# Design review: a minibinder against YlbF

Target, the cell fate regulator YlbF (YheA/YmcA/DUF963 family) from Eubacteriales: MAKIDAALDLCVELGKILSETEEFQKMKEAEANLLHGEEARALVEGLQALQMEIQKKKLAGLQLTEEDKKRMQETEAKALANPLVKASFEAHEKFQGVMSLVSTKIREGINSNSQQMPTDEEEEEDLN

Starting binder, 89 residues: MSEESRLRVRMLFFLRSEGFAIQLFADILSALDVSEEEREKYVEEFMEVTKKRLRSEFSEIDEEDLELMMSRVREMIERMLEEFRREEQ

Backbone model:
Amino acid sequence: MAKIDAALDLCVELGKILSETEEFQKMKEAEANLLHGEEARALVEGLQALQMEIQKKKLAGLQLTEEDKKRMQETEAKALANPLVKASFEAHEKFQGVMSLVSTKIREGINSNSQQMPTDEEEEEDLN
Amino acid sequence: MSEESRLRVRMLFFLRSEGFAIQLFADILSALDVSEEEREKYVEEFMEVTKKRLRSEFSEIDEEDLELMMSRVREMIERMLEEFRREEQ
Repeated sequence: MAKIDAALDLCVELGKILSETEEFQKMKEAEANLLHGEEARALVEGLQALQMEIQKKKLAGLQLTEEDKKRMQETEAKALANPLVKASFEAHEKFQGVMSLVSTKIREGINSNSQQMPTDEEEEEDLN
Repeated sequence: MSEESRLRVRMLFFLRSEGFAIQLFADILSALDVSEEEREKYVEEFMEVTKKRLRSEFSEIDEEDLELMMSRVREMIERMLEEFRREEQ
């Protein structure tokens, strides 16, 4: 029974619990509502198309112009004015906050074992 | 009913959802005491896993779209690593 196998099992269980959170379920509900809205879909499709156009420019080594930045801002603002799009983006942001907390706790666990595995001759000097 | 329209929206949802994994990956990678060369290897391994997931979820994705999405993913990783480096101080 390898320690990595136990850690992977814990990840699966974590994923199951995360999928049951209110934040995750609201995020999936908001995505479904957006997909039901013809106008909301068109706005998000337009935003994604612009983002990919910009990414293509970056891959070619080109710098973003002020006009590019203005187009991104205007397209995003127009999309976010739609209540289904706004709800979807807000729900994603909330669940990303949940994942940030998860990441913090994993980091705490890693640092806790590092502190205990070495002897106590030196305090935790390089935590972060 | 537009098949292409729904694909584009699903790709956006994928990138936003991938941000969760990227945040976790970048945070943990920032905590590791490894060389820059080893950090690059971890990033490349993450990119390969993400690419496989993209092809699995979007079996009809063409290579141009795949390359653009992977470029976006790499940009997201680099941004998160930079943010965590600034917070180290």

The site is helical. Binder helix 1 runs from the target's Glu45 and Leu35, past Phe89, His92 and Met99, to Arg107. Binder helix 3 lies against the target's stretch from Met52 to Leu59.

All structures and binding changes here are computed predictions, not measurements. Each trial mutates the baseline, the best design so far, which is replaced only when a trial improves on it.

## The middle and far end of helix 1

Trial 1 puts methionine in place of Arg16, which rests on the target's Phe89 and His92, and alanine in place of Gln23, which hydrogen-bonds to the target's Ser100. The model suggests that affinity stays about where it was. Methionine keeps both contacts, while alanine makes no lasting ones. Neither the charge at 16 nor the bond to Ser100 appears essential.

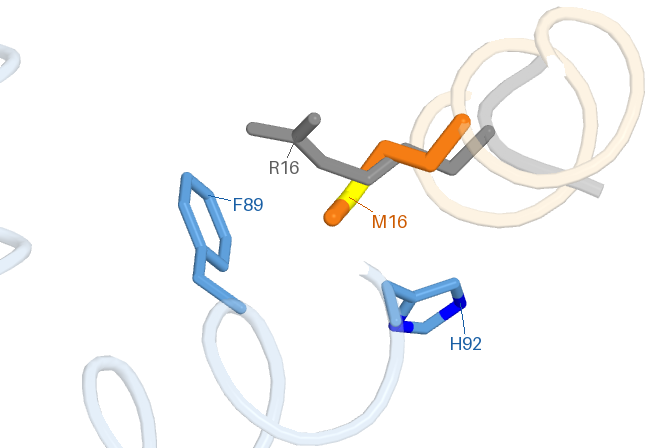
Methionine in place of Arg16 beside the target's Phe89 and His92, with the old side chain gray, the new one orange and target residues blue. Throughout, dashed lines are the polar contacts of just the one model drawn; the text follows the consensus of the predictions, so the two can differ.

Trial 2 tries proline in place of Ser30, which only grazes the target's Arg107. Predicted binding is steady. Proline makes no stable contact, and binder Asp27 stops packing against Arg107. Proline usually disrupts helices, but may be tolerated this near the end of one.

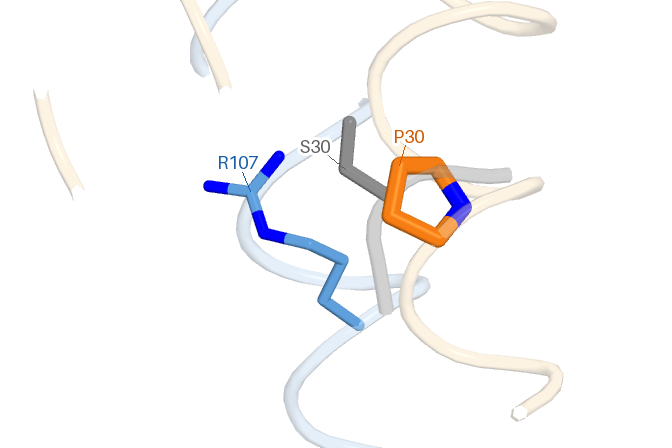
Proline in place of Ser30, with the target's Arg107.

Trial 3 has leucine in place of Phe13, which lies against the target's Glu31, Leu34 and Leu35. The variant is predicted to match the baseline. Leucine loses Leu34 but holds the other two, apparently enough nonpolar cover in this design.

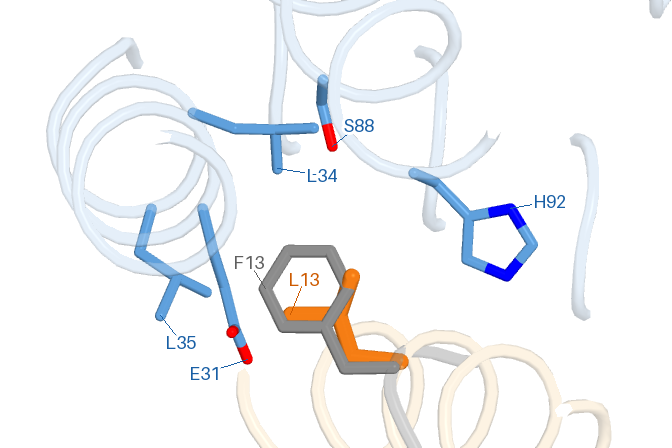
Leucine in place of Phe13, near the target's Glu31, Leu34 and Leu35.

Trial 4 combines glutamine in place of Arg16, the neighbor of the target's Phe89 and His92, with glycine in place of Asp33, a loop residue with no regular target contact. Computed affinity improves, and both mutations enter the baseline. Gln16 gives up Phe89 but packs and hydrogen-bonds with His92, and binder Gln23 gains a bond to the target's Gln96. A neutral amide is a plausible histidine partner, though Gly33, still off the interface, could help by relaxing the loop.

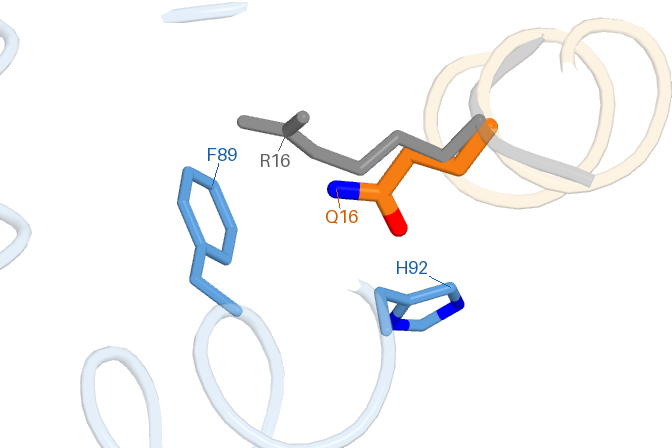
Glutamine in place of Arg16, with the target's Phe89 and His92.

Trial 5 puts phenylalanine in place of Leu24, which sits on the target's Met99 and Ser103, and tyrosine in place of Ser71, which hydrogen-bonds to the target's Gln55. The model suggests that affinity falls sharply. Phe24 meets the target's Ile106 instead, and Tyr71 lies along Gln55, Lys58 and Leu59 without the bond. Binder Gln23 and Asp27 also lose their bonds to the target's Ser100 and Ser103. Either ring may be too bulky for close helix packing.

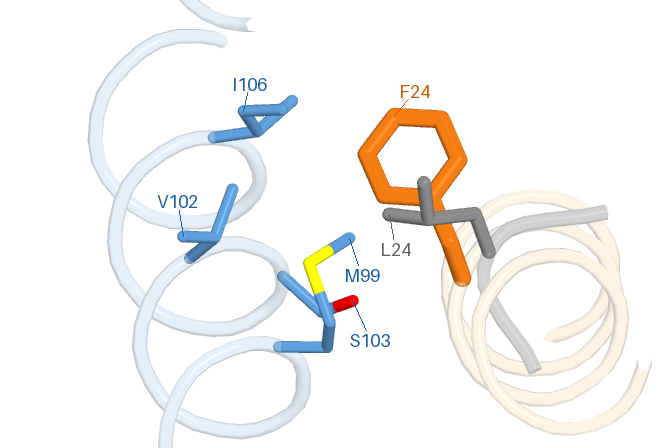
Phenylalanine in place of Leu24, among the target's Met99, Ser103 and Ile106.

Trial 6 tries asparagine in place of Gln16, the hydrogen-bond partner of the target's His92. Predicted binding is lower. Asparagine still touches His92 but forms no bond, and the link from binder Gln23 to the target's Gln96 goes too. One methylene shorter, the amide probably cannot reach a good bonding position.

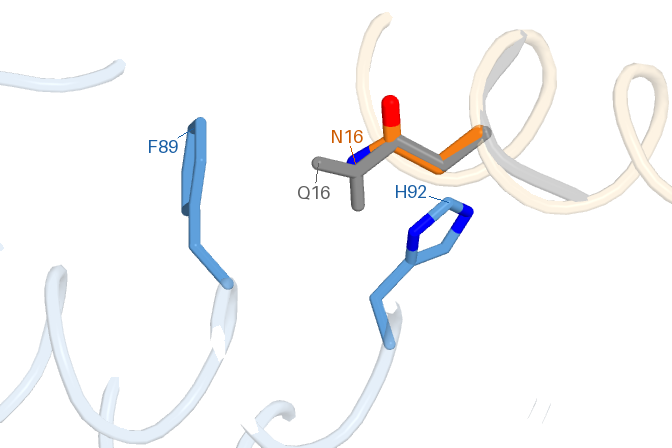
Asparagine in place of Gln16, with the target's Phe89 and His92.

## Positions away from the contact face

Trial 7 has aspartate in place of Ser2, which makes no persistent target contact. The variant is predicted to perform about as well as the baseline. Aspartate makes none either, so its charge probably just faces solvent.

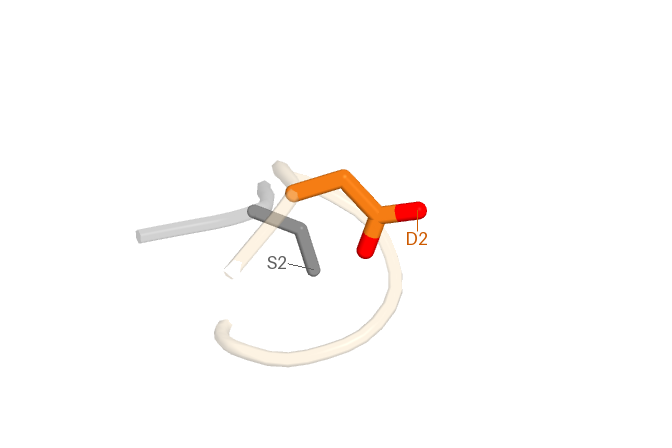
Aspartate in place of Ser2, with no target residue near enough to draw.

Trial 8 puts alanine in place of Val49, on helix 2 and clear of the target. Computed affinity is maintained. Alanine also stays clear, although binder residues 23, 24 and 27 shed contacts with the target's Ser100, Met99 and Arg107. Those contacts seem to have some slack.

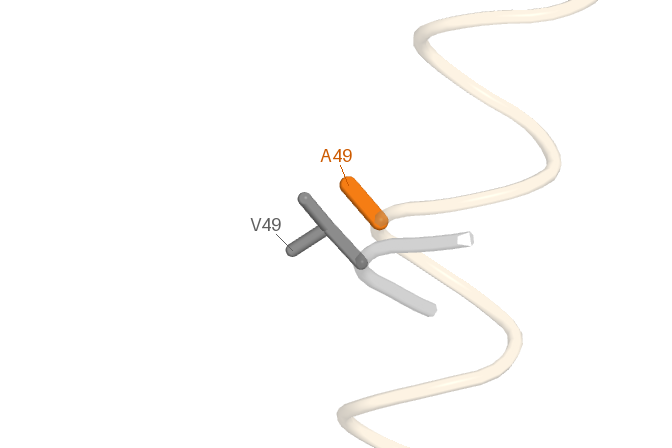
Alanine in place of Val49, with no target residue close enough to show.

## Helix 1 and the target's nonpolar patches

Trial 9 pairs lysine in place of Phe13, which covers the target's Glu31, Leu34 and Leu35, with valine in place of Leu15, which brushes the target's Met52. The model suggests much weaker binding. Lys13 keeps only Glu31, Val15 has no stable partner, and binder Val9 and Leu12 lose packing. A charged side chain likely covers the two leucines poorly, though valine's low helix propensity may contribute.

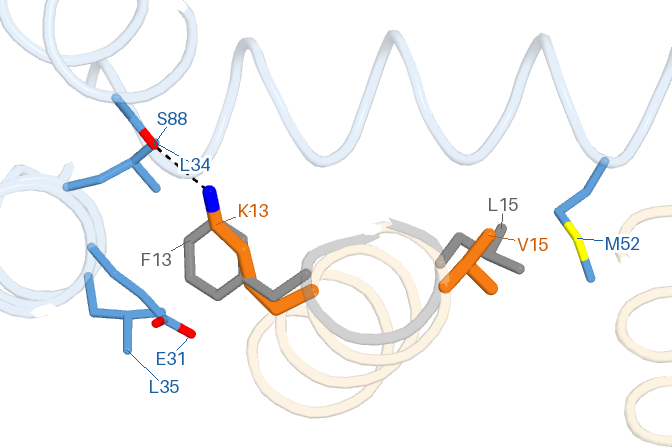
Lysine in place of Phe13 and valine in place of Leu15, with the target's Glu31, Leu34, Leu35 and Met52.

Trial 10 introduces glutamate in place of Arg6, which skims the target's Leu35 and Arg41, and tyrosine in place of Val9, which nestles against the target's Leu35, Arg41 and Val44. Predicted binding is far lower. Glu6 holds no contact. Tyr9 gains Glu45 and a hydrogen bond to the Arg41 backbone but leaves Val44, while binder Leu12 loses the target's Val44 and Phe89. The ring may wedge the helix away, though its effect cannot be separated from the charge reversal.

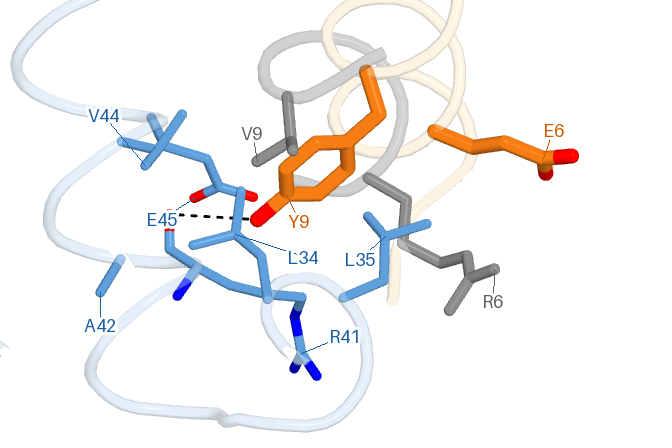
Tyrosine in place of Val9 and glutamate in place of Arg6, near the target's Leu35, Arg41, Val44 and Glu45.

Trial 11 uses tyrosine in place of Leu24, which contacts the target's Met99 and Ser103, and threonine in place of Arg72, which lies along the target's Gln55. The variant is predicted to underperform the baseline. Like phenylalanine, Tyr24 shifts to Ile106, and binder Asp27 again loses its Ser103 bond. Thr72 scarcely reaches Met52 and Gln55. The repeated pattern suggests that rings fit badly at 24, although neither was tested alone.

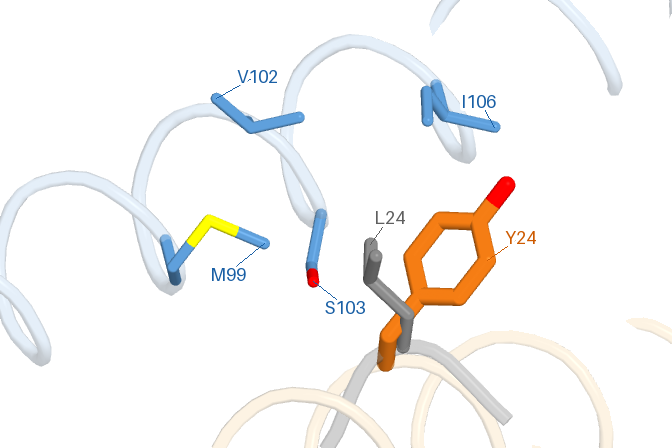
Tyrosine in place of Leu24, among the target's Met99, Ser103 and Ile106.

Trial 12 puts methionine in place of Phe13, over the target's Glu31, Leu34 and Leu35. Computed affinity worsens. Methionine keeps all three partners, so local contacts do not explain the drop, though binder Leu12 and Glu67 lose the target's Phe89 and Leu59. A flexible chain may brace the helix less well than phenylalanine or leucine.

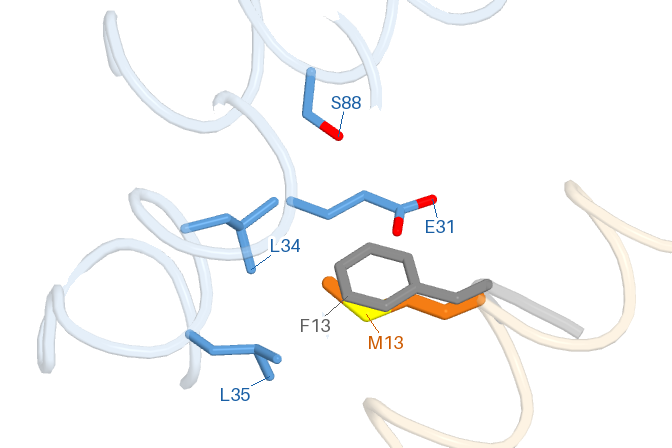
Methionine in place of Phe13, with the target's Glu31, Leu34 and Leu35.

Trial 13 tries glutamate in place of Phe20, which is surrounded by the target's Met27, His92, Phe95, Gln96 and Met99. The model suggests that affinity ends up lower. Glutamate loses Met27 and His92, and probably pays to shed water in a largely nonpolar pocket with no clear countercharge.

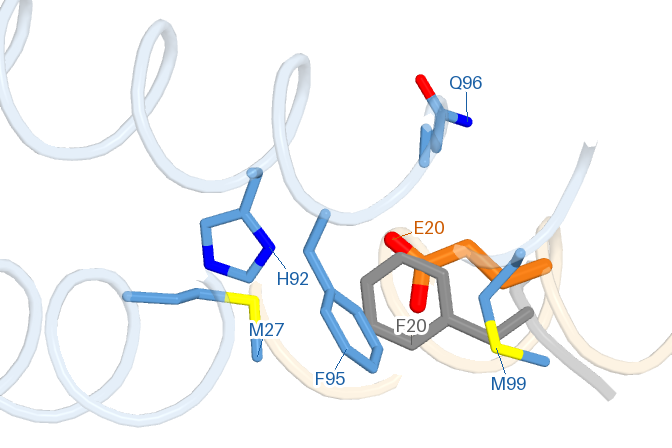
Glutamate in place of Phe20, among the target's Met27, His92, Phe95, Gln96 and Met99.

## Helix 3 and the edges of the site

Trial 14 combines leucine in place of Phe13, on the target's Glu31, Leu34 and Leu35, with glutamine in place of Glu75, which forms a salt bridge with the target's Lys58. Predicted binding is much lower. Leu13 lets go of Leu35, and Gln75 makes only glancing contact with Gln55 and Lys58. Since leucine alone was tolerated in trial 3, the missing salt bridge is the likelier cause, but that comparison involves a different baseline.

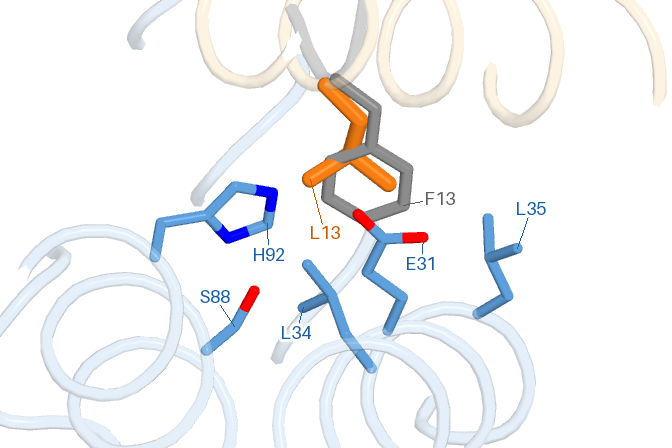
Leucine in place of Phe13, beside the target's Glu31, Leu34 and Leu35.

Trial 15 has serine in place of Asp27, which hydrogen-bonds to the target's Ser103 and pairs with its Arg107, and isoleucine in place of Leu68, which rests on the target's Met52, Gln55 and Lys56. The variant is predicted to outperform the baseline, and both mutations are kept. Ser27 trades its old bonds for side-chain and backbone hydrogen bonds to Arg107. Ile68 keeps the same partners, while binder Asp65, Ser71 and Arg72 gain contacts with the target's Met52, Leu59 and Gln48, respectively. Either mutation could be letting the helices seat more closely.

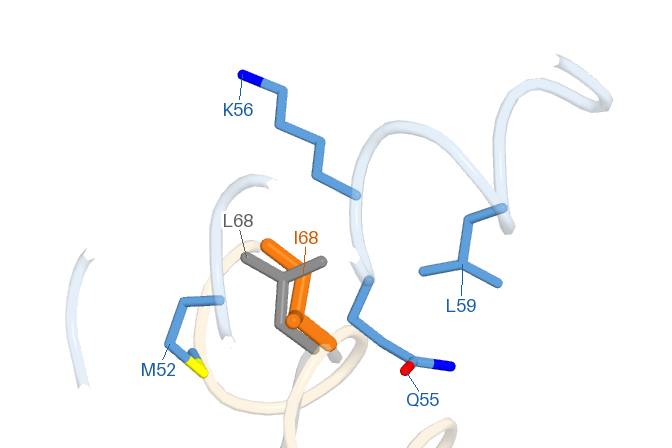
Isoleucine in place of Leu68, with the target's Met52, Gln55 and Lys56.

Trial 16 puts alanine in place of Arg8, which forms a salt bridge with the target's Glu45. Computed affinity improves, and alanine joins the baseline. Ala8 packs against the target's Glu45 and Gln48, and binder Arg72 gains the target's Met52. A small, helix-favoring residue may allow a closer approach, outweighing both the lost bridge and the new proximity of binder Glu4 to the like-charged Glu45.

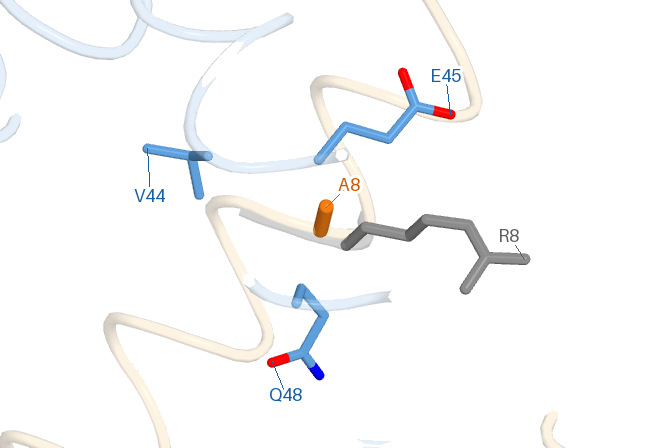
Alanine in place of Arg8, with the target's Val44, Glu45 and Gln48.

Trial 17 tries glutamine in place of Glu88, at the fringe of the target's Arg107. The model suggests that affinity is essentially unchanged. Glutamine is just as marginal, and the backbone bond from binder Ser27 to Arg107 disappears. The charge at 88 seems too peripheral to matter.

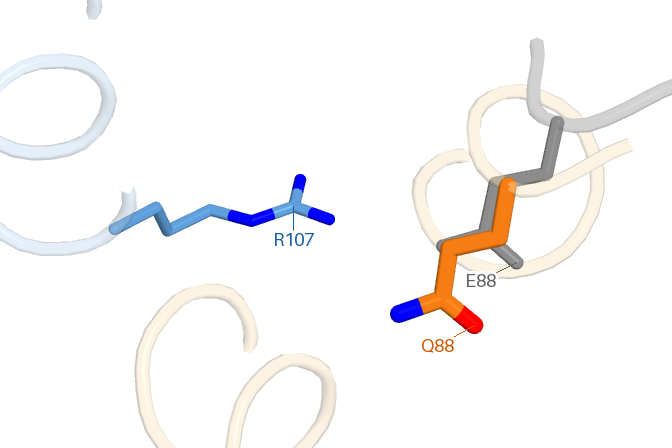
Glutamine in place of Glu88, with the target's Arg107.

Trial 18 pairs threonine in place of Ser2, now lightly touching the target's Arg41, with arginine in place of Glu67, which leans on the target's Leu59. Predicted binding holds steady. Thr2 remains marginal and Arg67 only brushes Leu59, suggesting that neither position bears much load.

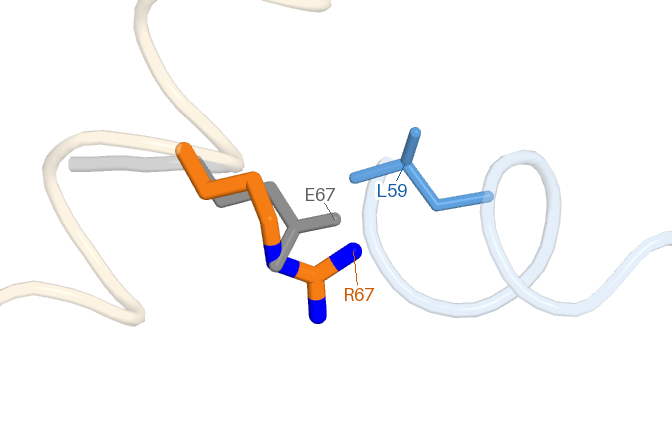
Arginine in place of Glu67, with the target's Leu59.

## What this target wants from a binder

The best design comes from trial 16 and carries Ala8, Gln16, Ser27, Gly33 and Ile68. It is predicted to bind far better than the start, with a confidently modelled interface.

Its sequence: MSEESRLAVRMLFFLQSEGFAIQLFASILSALGVSEEEREKYVEEFMEVTKKRLRSEFSEIDEEDLEIMMSRVREMIERMLEEFRREEQ

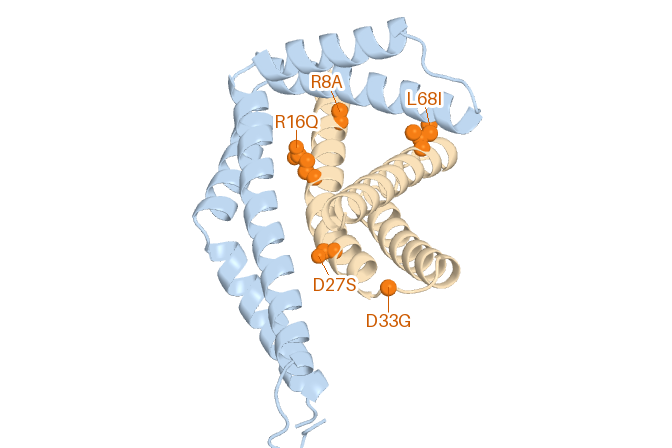
The whole final complex, with the target pale blue, the binder pale orange and side chains that differ from the start as orange spheres.

The predictions favor a nonpolar face on binder helix 1. Phe20 fills the target's pocket at Met27, Phe95 and Met99. Phe13 lies by the target's Leu34, where leucine is tolerated in the starting design but methionine does worse in a later one. Val9, Leu12 and Leu24 complete the face. Glutamine at 16 has the reach to bond with the target's His92, and alanine at 8 beats arginine opposite the target's Glu45.

On helix 3, the predictions favor an aliphatic residue at 68 against the target's Met52, serine at 71 for its Gln55, and probably an acid at 75 for its Lys58. Ile68 is supported only together with Ser27, and Gly33 only together with Gln16.

They argue against glutamate at 20 and asparagine at 16, and, from paired mutations only, against lysine at 13 and aromatic rings at 9, 24 and 71. Salt bridges need judging individually: the design improves while giving up those to the target's Glu45 and Arg107, whereas the one to Lys58 looks worth keeping.